A tyrosine, the first of an adjacent pair, marked one end of the binding site on the target, a DUF7793 domain-containing protein from Salegentibacter. Every structure and binding effect described here was predicted by computation, and none was measured.

Target sequence: MQEESEYATMWVSEGILFFTFKPLAELDLKEAQIIVASRLKFQNKTPYPVLCNIYNLKTVSEEAADYLATEGITLVPAIALLCNSYYHRVLAEVFIKLHNLAKPIQIFSNKQEALDYLQKFI

Starting minibinder, 86 residues: STGMEKAIREMQRQVKMIQREVAKTLKKVRRKALALGKYKTANKAKKQIAKLDEAAKGNDIPLGQRLVAQGLDLLKEALKVVRDAQ

Co-folded model of the target and the binder:
């Protein structure tokens, strides 16, 4: 089953939640709150490891990043961040370092490697 | 211009954007370090910020990437110092 919200698409396959941000010039707190509420509603209290595709992210405000790192990891036991550029890899590294997330998170440029990692948390 | 030239210019832009973002983040952590009296850490951040800002004026991709990597390592170290002091 696939769900499309204003700012993201998501679906579950083989126990993994696939999450992709839609293009947006700036992701602020309001958008982050809408995105997280949509994901939580879609998950319906079921935890899933998440493959998070950040290819479309551009600017993320400080408040949005803080929210995604705290409320945004609810029902998410592990995260794989899928990136395809030097820019996105560095942004992901900054995010991880700033927020010291208590949950397993790793950065990948290869989708299959990201899926292999997440399999451990199903 | 060629497809190769377009790719190089795009990488130059990306490296500059990342240099500026890492410098901005180090500035934030430096302010926290100063407020907590962690002057050695704050001075390390100041030096790295200056290197990043100066390199961002140019188009030297390997230098920019090296300074970004050093900045990310320093960010990890500085955040530990700040969190341990809080």
């Amino acid at each position: 089953m696939q769900e499309e919200s204003e700012y993201a698409t998501m679906w579950v396959s083989e126990g993994i939640l696939f999450f992709t941000f839609k293009p947006l010039a700036e992701l602020d707190l309001k958008e982050a709150q809408i995105i997280v509420a949509s994901r939580l509603k879609f998950q319906n209290k079921t935890p899933y490891p998440v493959l998070c595709n950040i290819y479309n992210l551009k600017t993320v405000s400080e408040e949005a990043a803080d929210y995604l790192a705290t409320e945004g990891i609810t029902l998410v036991p592990a995260i794989a961040l899928l990136c395809n550029s030097y820019y996105h890899r560095v942004l992901a590294e900054v995010f991880i370092k700033l927020h010291n997330l208590a949950k397993p998170i790793q950065i990948f440029s290869n989708k299959q490697e990201a899926l292999d990692y997440l399999q451990k948390f199903i | 211009s060629t497809g190769m030239e377009k790719a190089i210019r795009e990488m130059q832009r990306q490296v500059k954007m990342i240099q500026r973002e890492v410098a901005k983040t180090l500035k934030k952590v430096r302010r926290k370090a100063l407020a907590l009296g962690k002057y050695k850490t704050a001075n390390k951040a100041k030096k790295q910020i200056a290197k990043l800002d100066e390199a961002a004026k140019g188009n030297d991709i390997p230098l920019g990437q090296r300074l970004v990597a050093q900045g990310l390592d320093l960010l990890k170290e500085a955040l530990k110092v700040v969190r341990d002091a809080q």

From that tyrosine, Tyr86, a mostly nonpolar helical surface of the target ran through Tyr87, Val90, Leu91 and Val94 to Lys97 and Leu98, with the acidic Glu62 to one side. The binder lay against it with helices 1 and 3. Each trial was built on the best design so far and compared with it.

Trial 1 made Q65F in helix 3, where the glutamine had rested against target Tyr86. Computed binding went down, and the edit was dropped. The variant could not be placed reliably on the target, so its contacts offered no explanation.

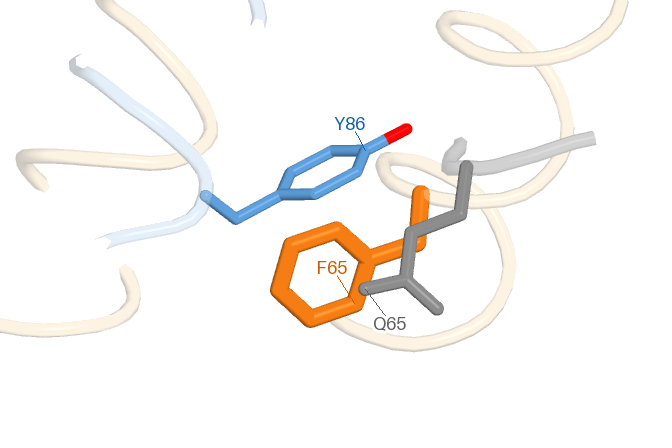
Q65F beside target Tyr86, with the old side chain in gray, the new one in orange and the target residue in blue. Only one of the repeated predictions is pictured each time, with dashes for its possible hydrogen bonds; the text goes by what most predictions agree on, which may be fewer bonds.

Trial 2, I18A, shortened a helix 1 isoleucine that had touched target Tyr86, Tyr87, Val90 and Leu91. Computed binding rose sharply, and the edit was carried forward. Ala18 still met Tyr86 and Val90. Binder Met11 now reached Tyr86 and binder Gln14 hydrogen-bonded to the backbone of both tyrosines, although binder Leu72 left Val90. The branched isoleucine had probably crowded this spot, whereas a methyl group let the helix settle closer.

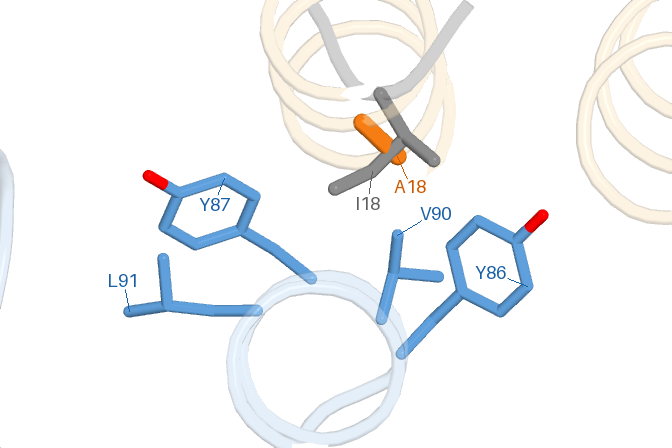
I18A among target Tyr86, Tyr87, Val90 and Leu91.

In trial 3, V68I enlarged a helix 3 valine that had lain against target Val90. Predicted binding held steady, so valine stayed. Ile68 reached Tyr86 as well as Val90, but the extra contact apparently added little.

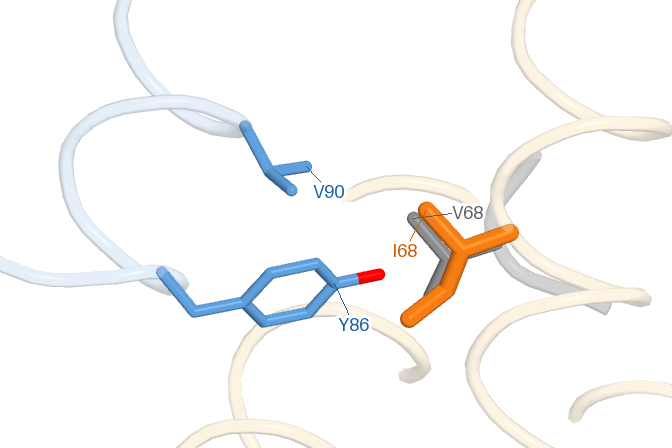
V68I with target Tyr86 and Val90.

Trial 4 combined K76G+L79W in helix 3. Lys76 had only grazed target Lys97, while Leu79 had sat against Lys97 and Leu98. The pair left computed binding about the same and was set aside. Trp79 touched Leu98 and hydrogen-bonded to its backbone, and binder Leu75 also reached Leu98. However, binder Arg83 lost its hydrogen bonds to the target backbone and binder Lys28 left Glu62, so gains and losses may have cancelled.

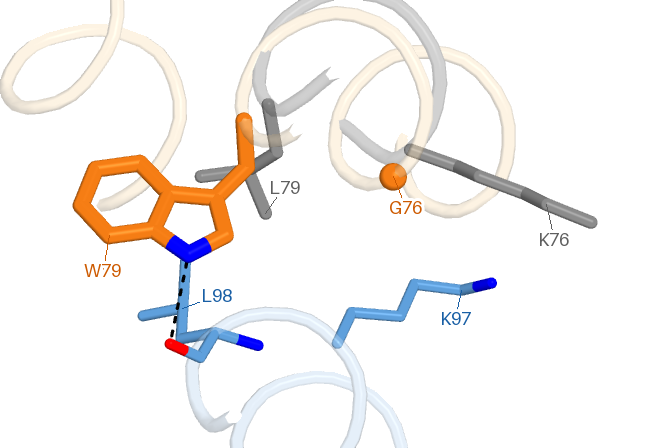
K76G+L79W near target Lys97 and Leu98.

Trial 5 introduced L75K at a helix 3 leucine that had leaned on target Lys97. The edit was predicted to diminish binding greatly and was discarded. No dependable bound arrangement emerged. A plausible cause was the placement of a positive charge beside Lys97, in otherwise largely nonpolar surroundings.

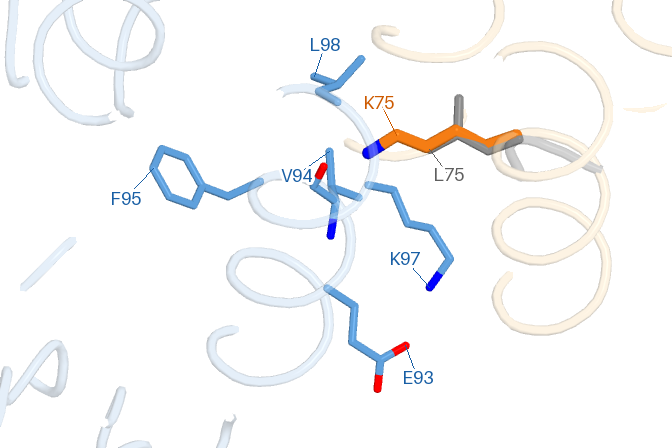
L75K, superimposed on the earlier design's pose, with target Glu93, Val94, Phe95, Lys97 and Leu98.

In trial 6, M11V replaced the helix 1 methionine that had reached target Tyr86. Computed binding was essentially unchanged, and methionine was retained. Val11 made no lasting target contact, and binder Gln14 lost its hydrogen bond to the Tyr87 backbone, which suggested that neither interaction was critical.

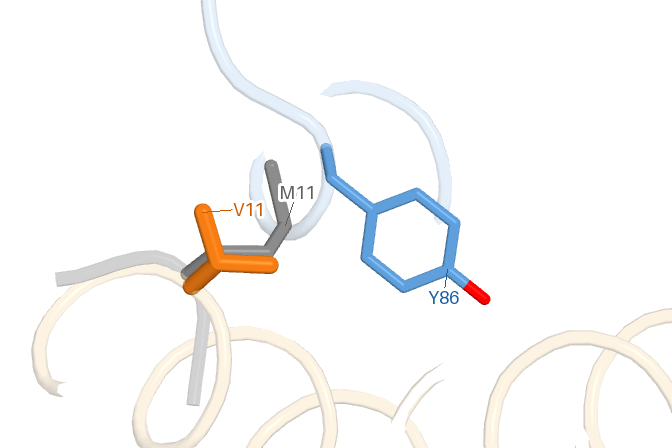
M11V beside target Tyr86.

Trial 7 tested T25M+R83L. Thr25 in helix 1 had touched target Val94 and Leu98, and Arg83 in helix 3 had hydrogen-bonded to the backbone of Lys97 and Leu98. Computed binding fell, and neither edit was kept. Met25 retained the threonine's partners, but Leu83, whose side chain cannot form hydrogen bonds, had no stable contact. Binder Leu75 and Leu79 also left Lys97, while binder Leu72 gained Val94. Either the lost bonds or the added bulk at position 25 could have been responsible.

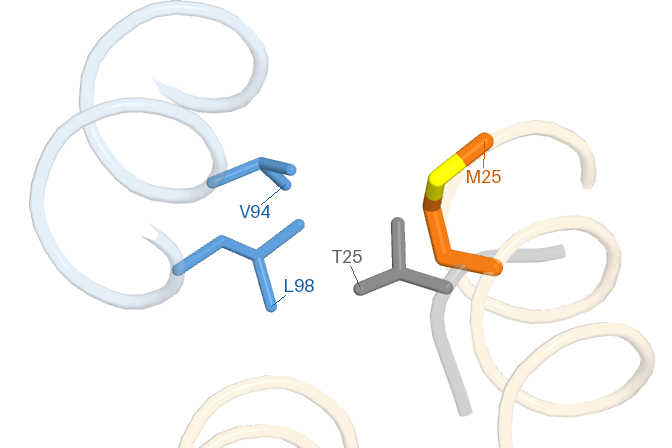
T25M with target Val94 and Leu98.

Trial 8, Q65W, returned to the binder glutamine lying against target Tyr86. Predicted binding dropped steeply, so glutamine remained. Trp65 still touched Tyr86, but binder Met11 lost that tyrosine and binder Gln14 lost its hydrogen bonds to the target backbone. The large ring may have displaced helix 1. Together with Q65F, this suggested that position 65 accommodated aromatic bulk poorly.

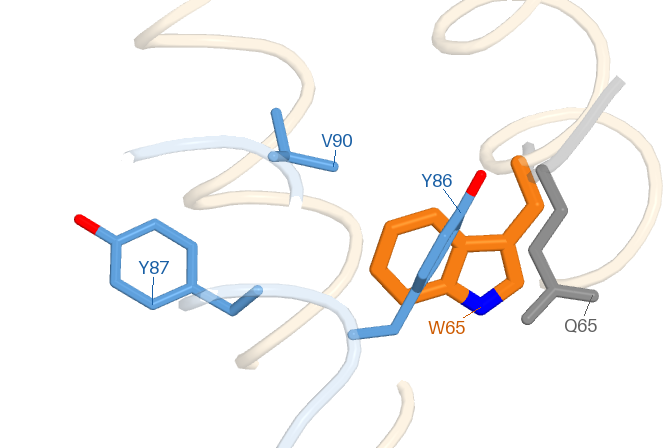
Q65W with target Tyr86, Tyr87 and Val90.

Trial 9 made E21L in helix 1, where the glutamate had contacted target Leu91. This was predicted to boost binding, and it joined I18A in the best design so far. Leu21 spread across Val90, Leu91 and Val94. A hydrocarbon side chain probably suited this nonpolar patch better than a carboxylate, which is costly to withdraw from water.

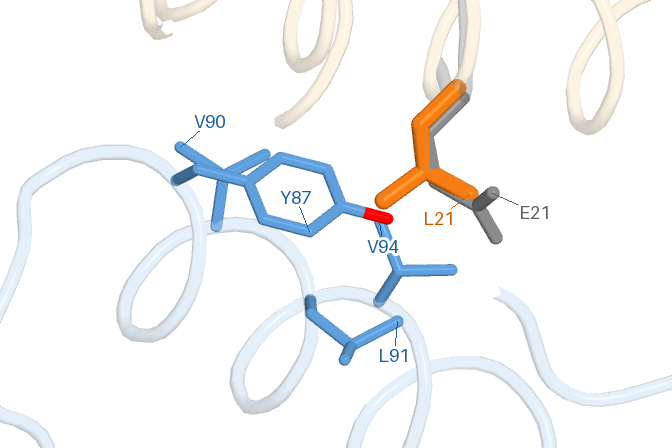
E21L among target Tyr87, Val90, Leu91 and Val94.

In trial 10, L75I exchanged the binder leucine next to target Lys97 for its isomer. Computed binding stayed level, and the edit was not adopted. Ile75 kept the Lys97 contact. Set beside L75K, this implied that nonpolar character mattered more here than exact shape.

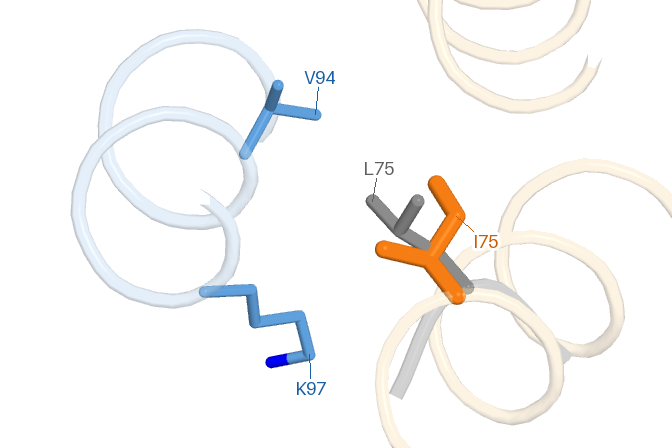
L75I with target Val94 and Lys97.

Trial 11 paired A18E+L21I in helix 1. Ala18 had touched target Tyr86 and Val90, and Leu21 had covered Val90, Leu91 and Val94. A large fall in computed binding followed, and both edits were rejected. The variant's position on the target was too uncertain to assign contacts. A larger, charged residue at the apparently tight position 18 was a likely cause, though its effect was not separated from that of L21I.

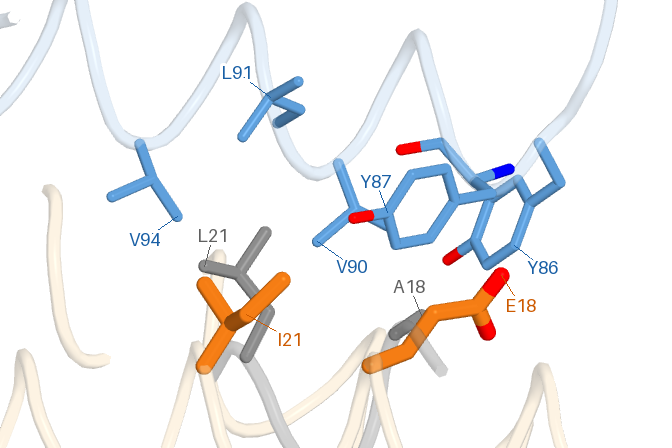
A18E+L21I with target Tyr86, Tyr87, Val90, Leu91 and Val94.

Trial 12 applied L21E+L79I to the binder leucine on target Val90, Leu91 and Val94 and to the one on Lys97 and Leu98. Computed binding went down, so both leucines stayed. Glu21 touched only Leu91, whereas Ile79 kept its predecessor's partners. In helix 3, Leu72 gained target Lys97, Leu75 shifted from Lys97 to Val94, and Arg83 lost its bond to the Lys97 backbone. The decline was consistent with undoing trial 9, although L79I may have contributed.

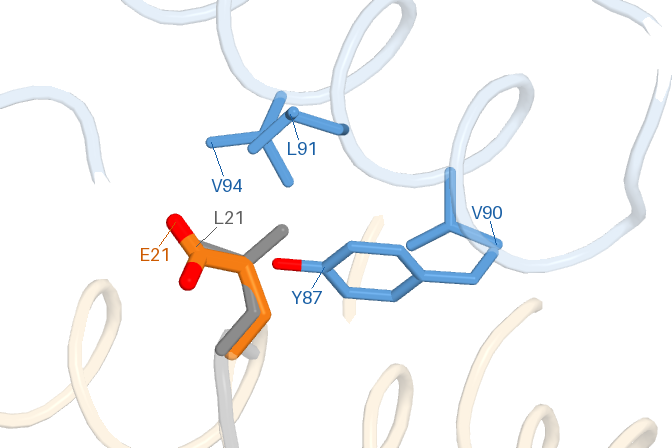
L21E among target Tyr87, Val90, Leu91 and Val94.

In trial 13, A33L+L75I altered a helix 1 alanine without regular target contact and the leucine beside target Lys97. The pair made no appreciable difference to predicted binding and was left out. Leu33 stayed off the target, and Ile75 still met Lys97. Binder Arg83 lost its hydrogen bonds to the target backbone, which suggested that they were dispensable and that their loss alone was unlikely to explain trial 7.

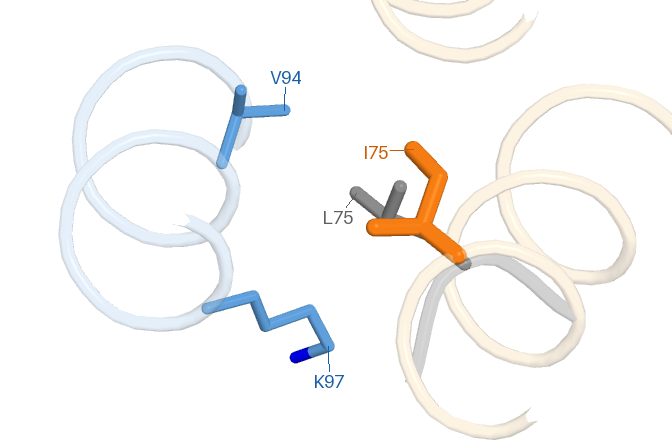
L75I beside target Val94 and Lys97.

Trial 14, K28M, removed the charge from a helix 1 lysine that had lain against target Glu62. Computed binding scarcely moved, and lysine was retained. Met28 touched both Glu62 and Leu98, so a positive charge at this position appeared unnecessary.

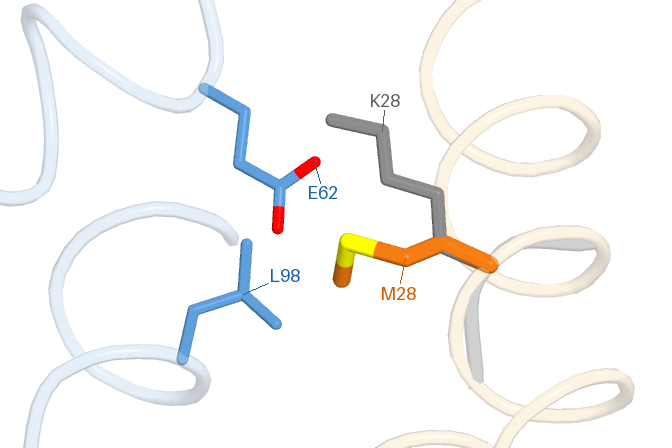
K28M with target Glu62 and Leu98.

Trial 15 reversed a charge with K6E, at a helix 1 lysine that had no persistent target contact. Predicted binding was much as before, and the edit was not kept. Glu6 likewise found no partner, presumably because it lay too far from the site.

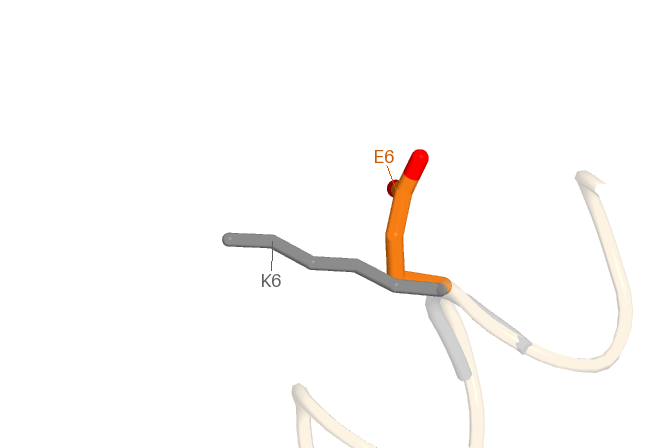
K6E, with no target residue near enough to be drawn.

Trial 16 combined K28E+L79A. Binder Lys28 had touched target Glu62, and binder Leu79 had rested on Lys97 and Leu98. Computed binding went up, and both edits were carried forward. Glu28 sat close to the like-charged Glu62, normally an unfavorable arrangement, but binder Arg31 and Lys32 now formed salt bridges with that target residue. Ala79 kept contact with Leu98. Binder Leu72 gained Val94, while binder Leu75 and Arg83 lost their interactions with Lys97. The smaller residue at position 79 may have let the helices resettle and the bridges form, but neither edit was tested alone.

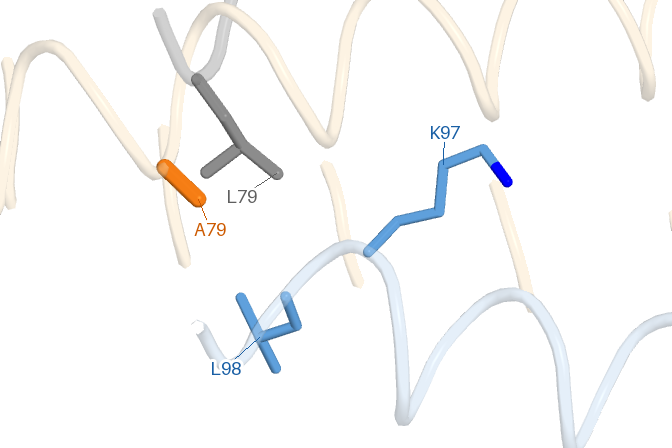
L79A with target Lys97 and Leu98.

In trial 17, D53E lengthened a helix 2 aspartate that had no sustained contact with the target. Computed binding showed no real change, so aspartate stayed. Glu53 also remained outside the interface, where so conservative a substitution would be expected to matter little.

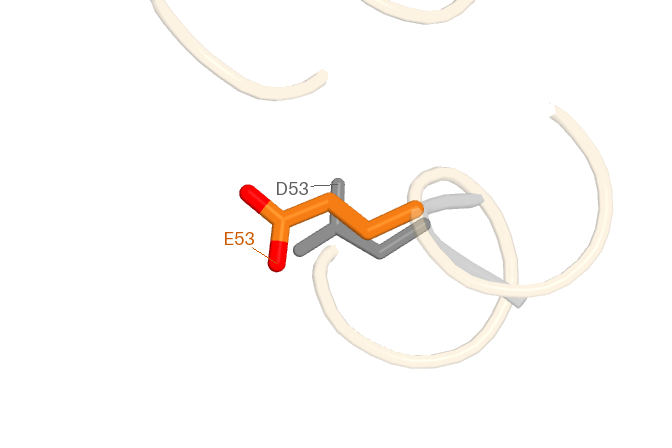
D53E, with no target residue close enough to be shown.

Trial 18 tested E28M+N43Q. Binder Glu28 had lain against target Glu62, and Asn43 in helix 2 had lacked a stable target partner. Predicted binding remained about the same, and the pair was not adopted. Met28 touched Glu62 and Leu98, while Gln43 stayed off the target. Removing the like-charge pairing thus brought no evident benefit. With trial 14, this suggested a tolerant position 28 and pointed indirectly to L79A as the more useful edit of trial 16.

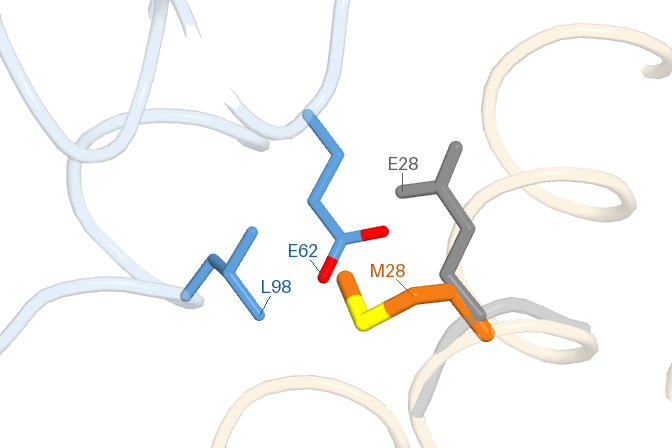
E28M with target Glu62 and Leu98.

The best design overall was that of trial 16, which carried I18A+E21L+K28E+L79A and far exceeded the start in computed binding.

Its sequence: STGMEKAIREMQRQVKMAQRLVAKTLKEVRRKALALGKYKTANKAKKQIAKLDEAAKGNDIPLGQRLVAQGLDLLKEAAKVVRDAQ

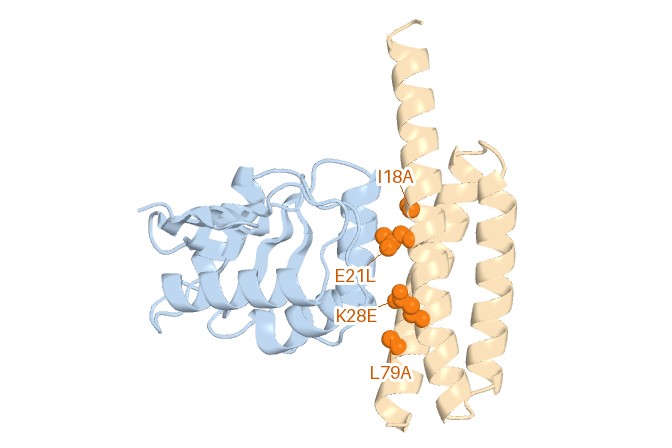
The whole final complex, with the target in pale blue, the binder in pale orange and the side chains that differ from the start as orange spheres.

In this confidently predicted interface, binder helix 1 followed the target's nonpolar surface. Met11, Gln14, Val15 and Met17 gathered around target Tyr86 and Tyr87, with Gln14 hydrogen-bonded to their backbone. The predictions most clearly favored a small residue, alanine, at binder position 18 and a leucine at 21 to cover target Tyr87, Val90, Leu91 and Val94. Farther along the binder, Thr25 met target Val94 and Leu98, and the basic Arg31 and Lys32 paired with target Glu62, while position 28 accepted varied chemistry.

On helix 3, the predictions favored glutamine over aromatic rings at position 65 and a nonpolar residue at 75, with Val68 and Leu72 adding contacts along the target helix. Alanine at 79 was favored with less certainty, having been tried only in combination. They weighed against bulk at 18, glutamate at 21 and lysine at 75, and against the pairs A18E+L21I and T25M+R83L. Overall, they favored a close, uncrowded fit over the nonpolar surface with charges kept at its edge, and an added contact did not by itself raise computed binding.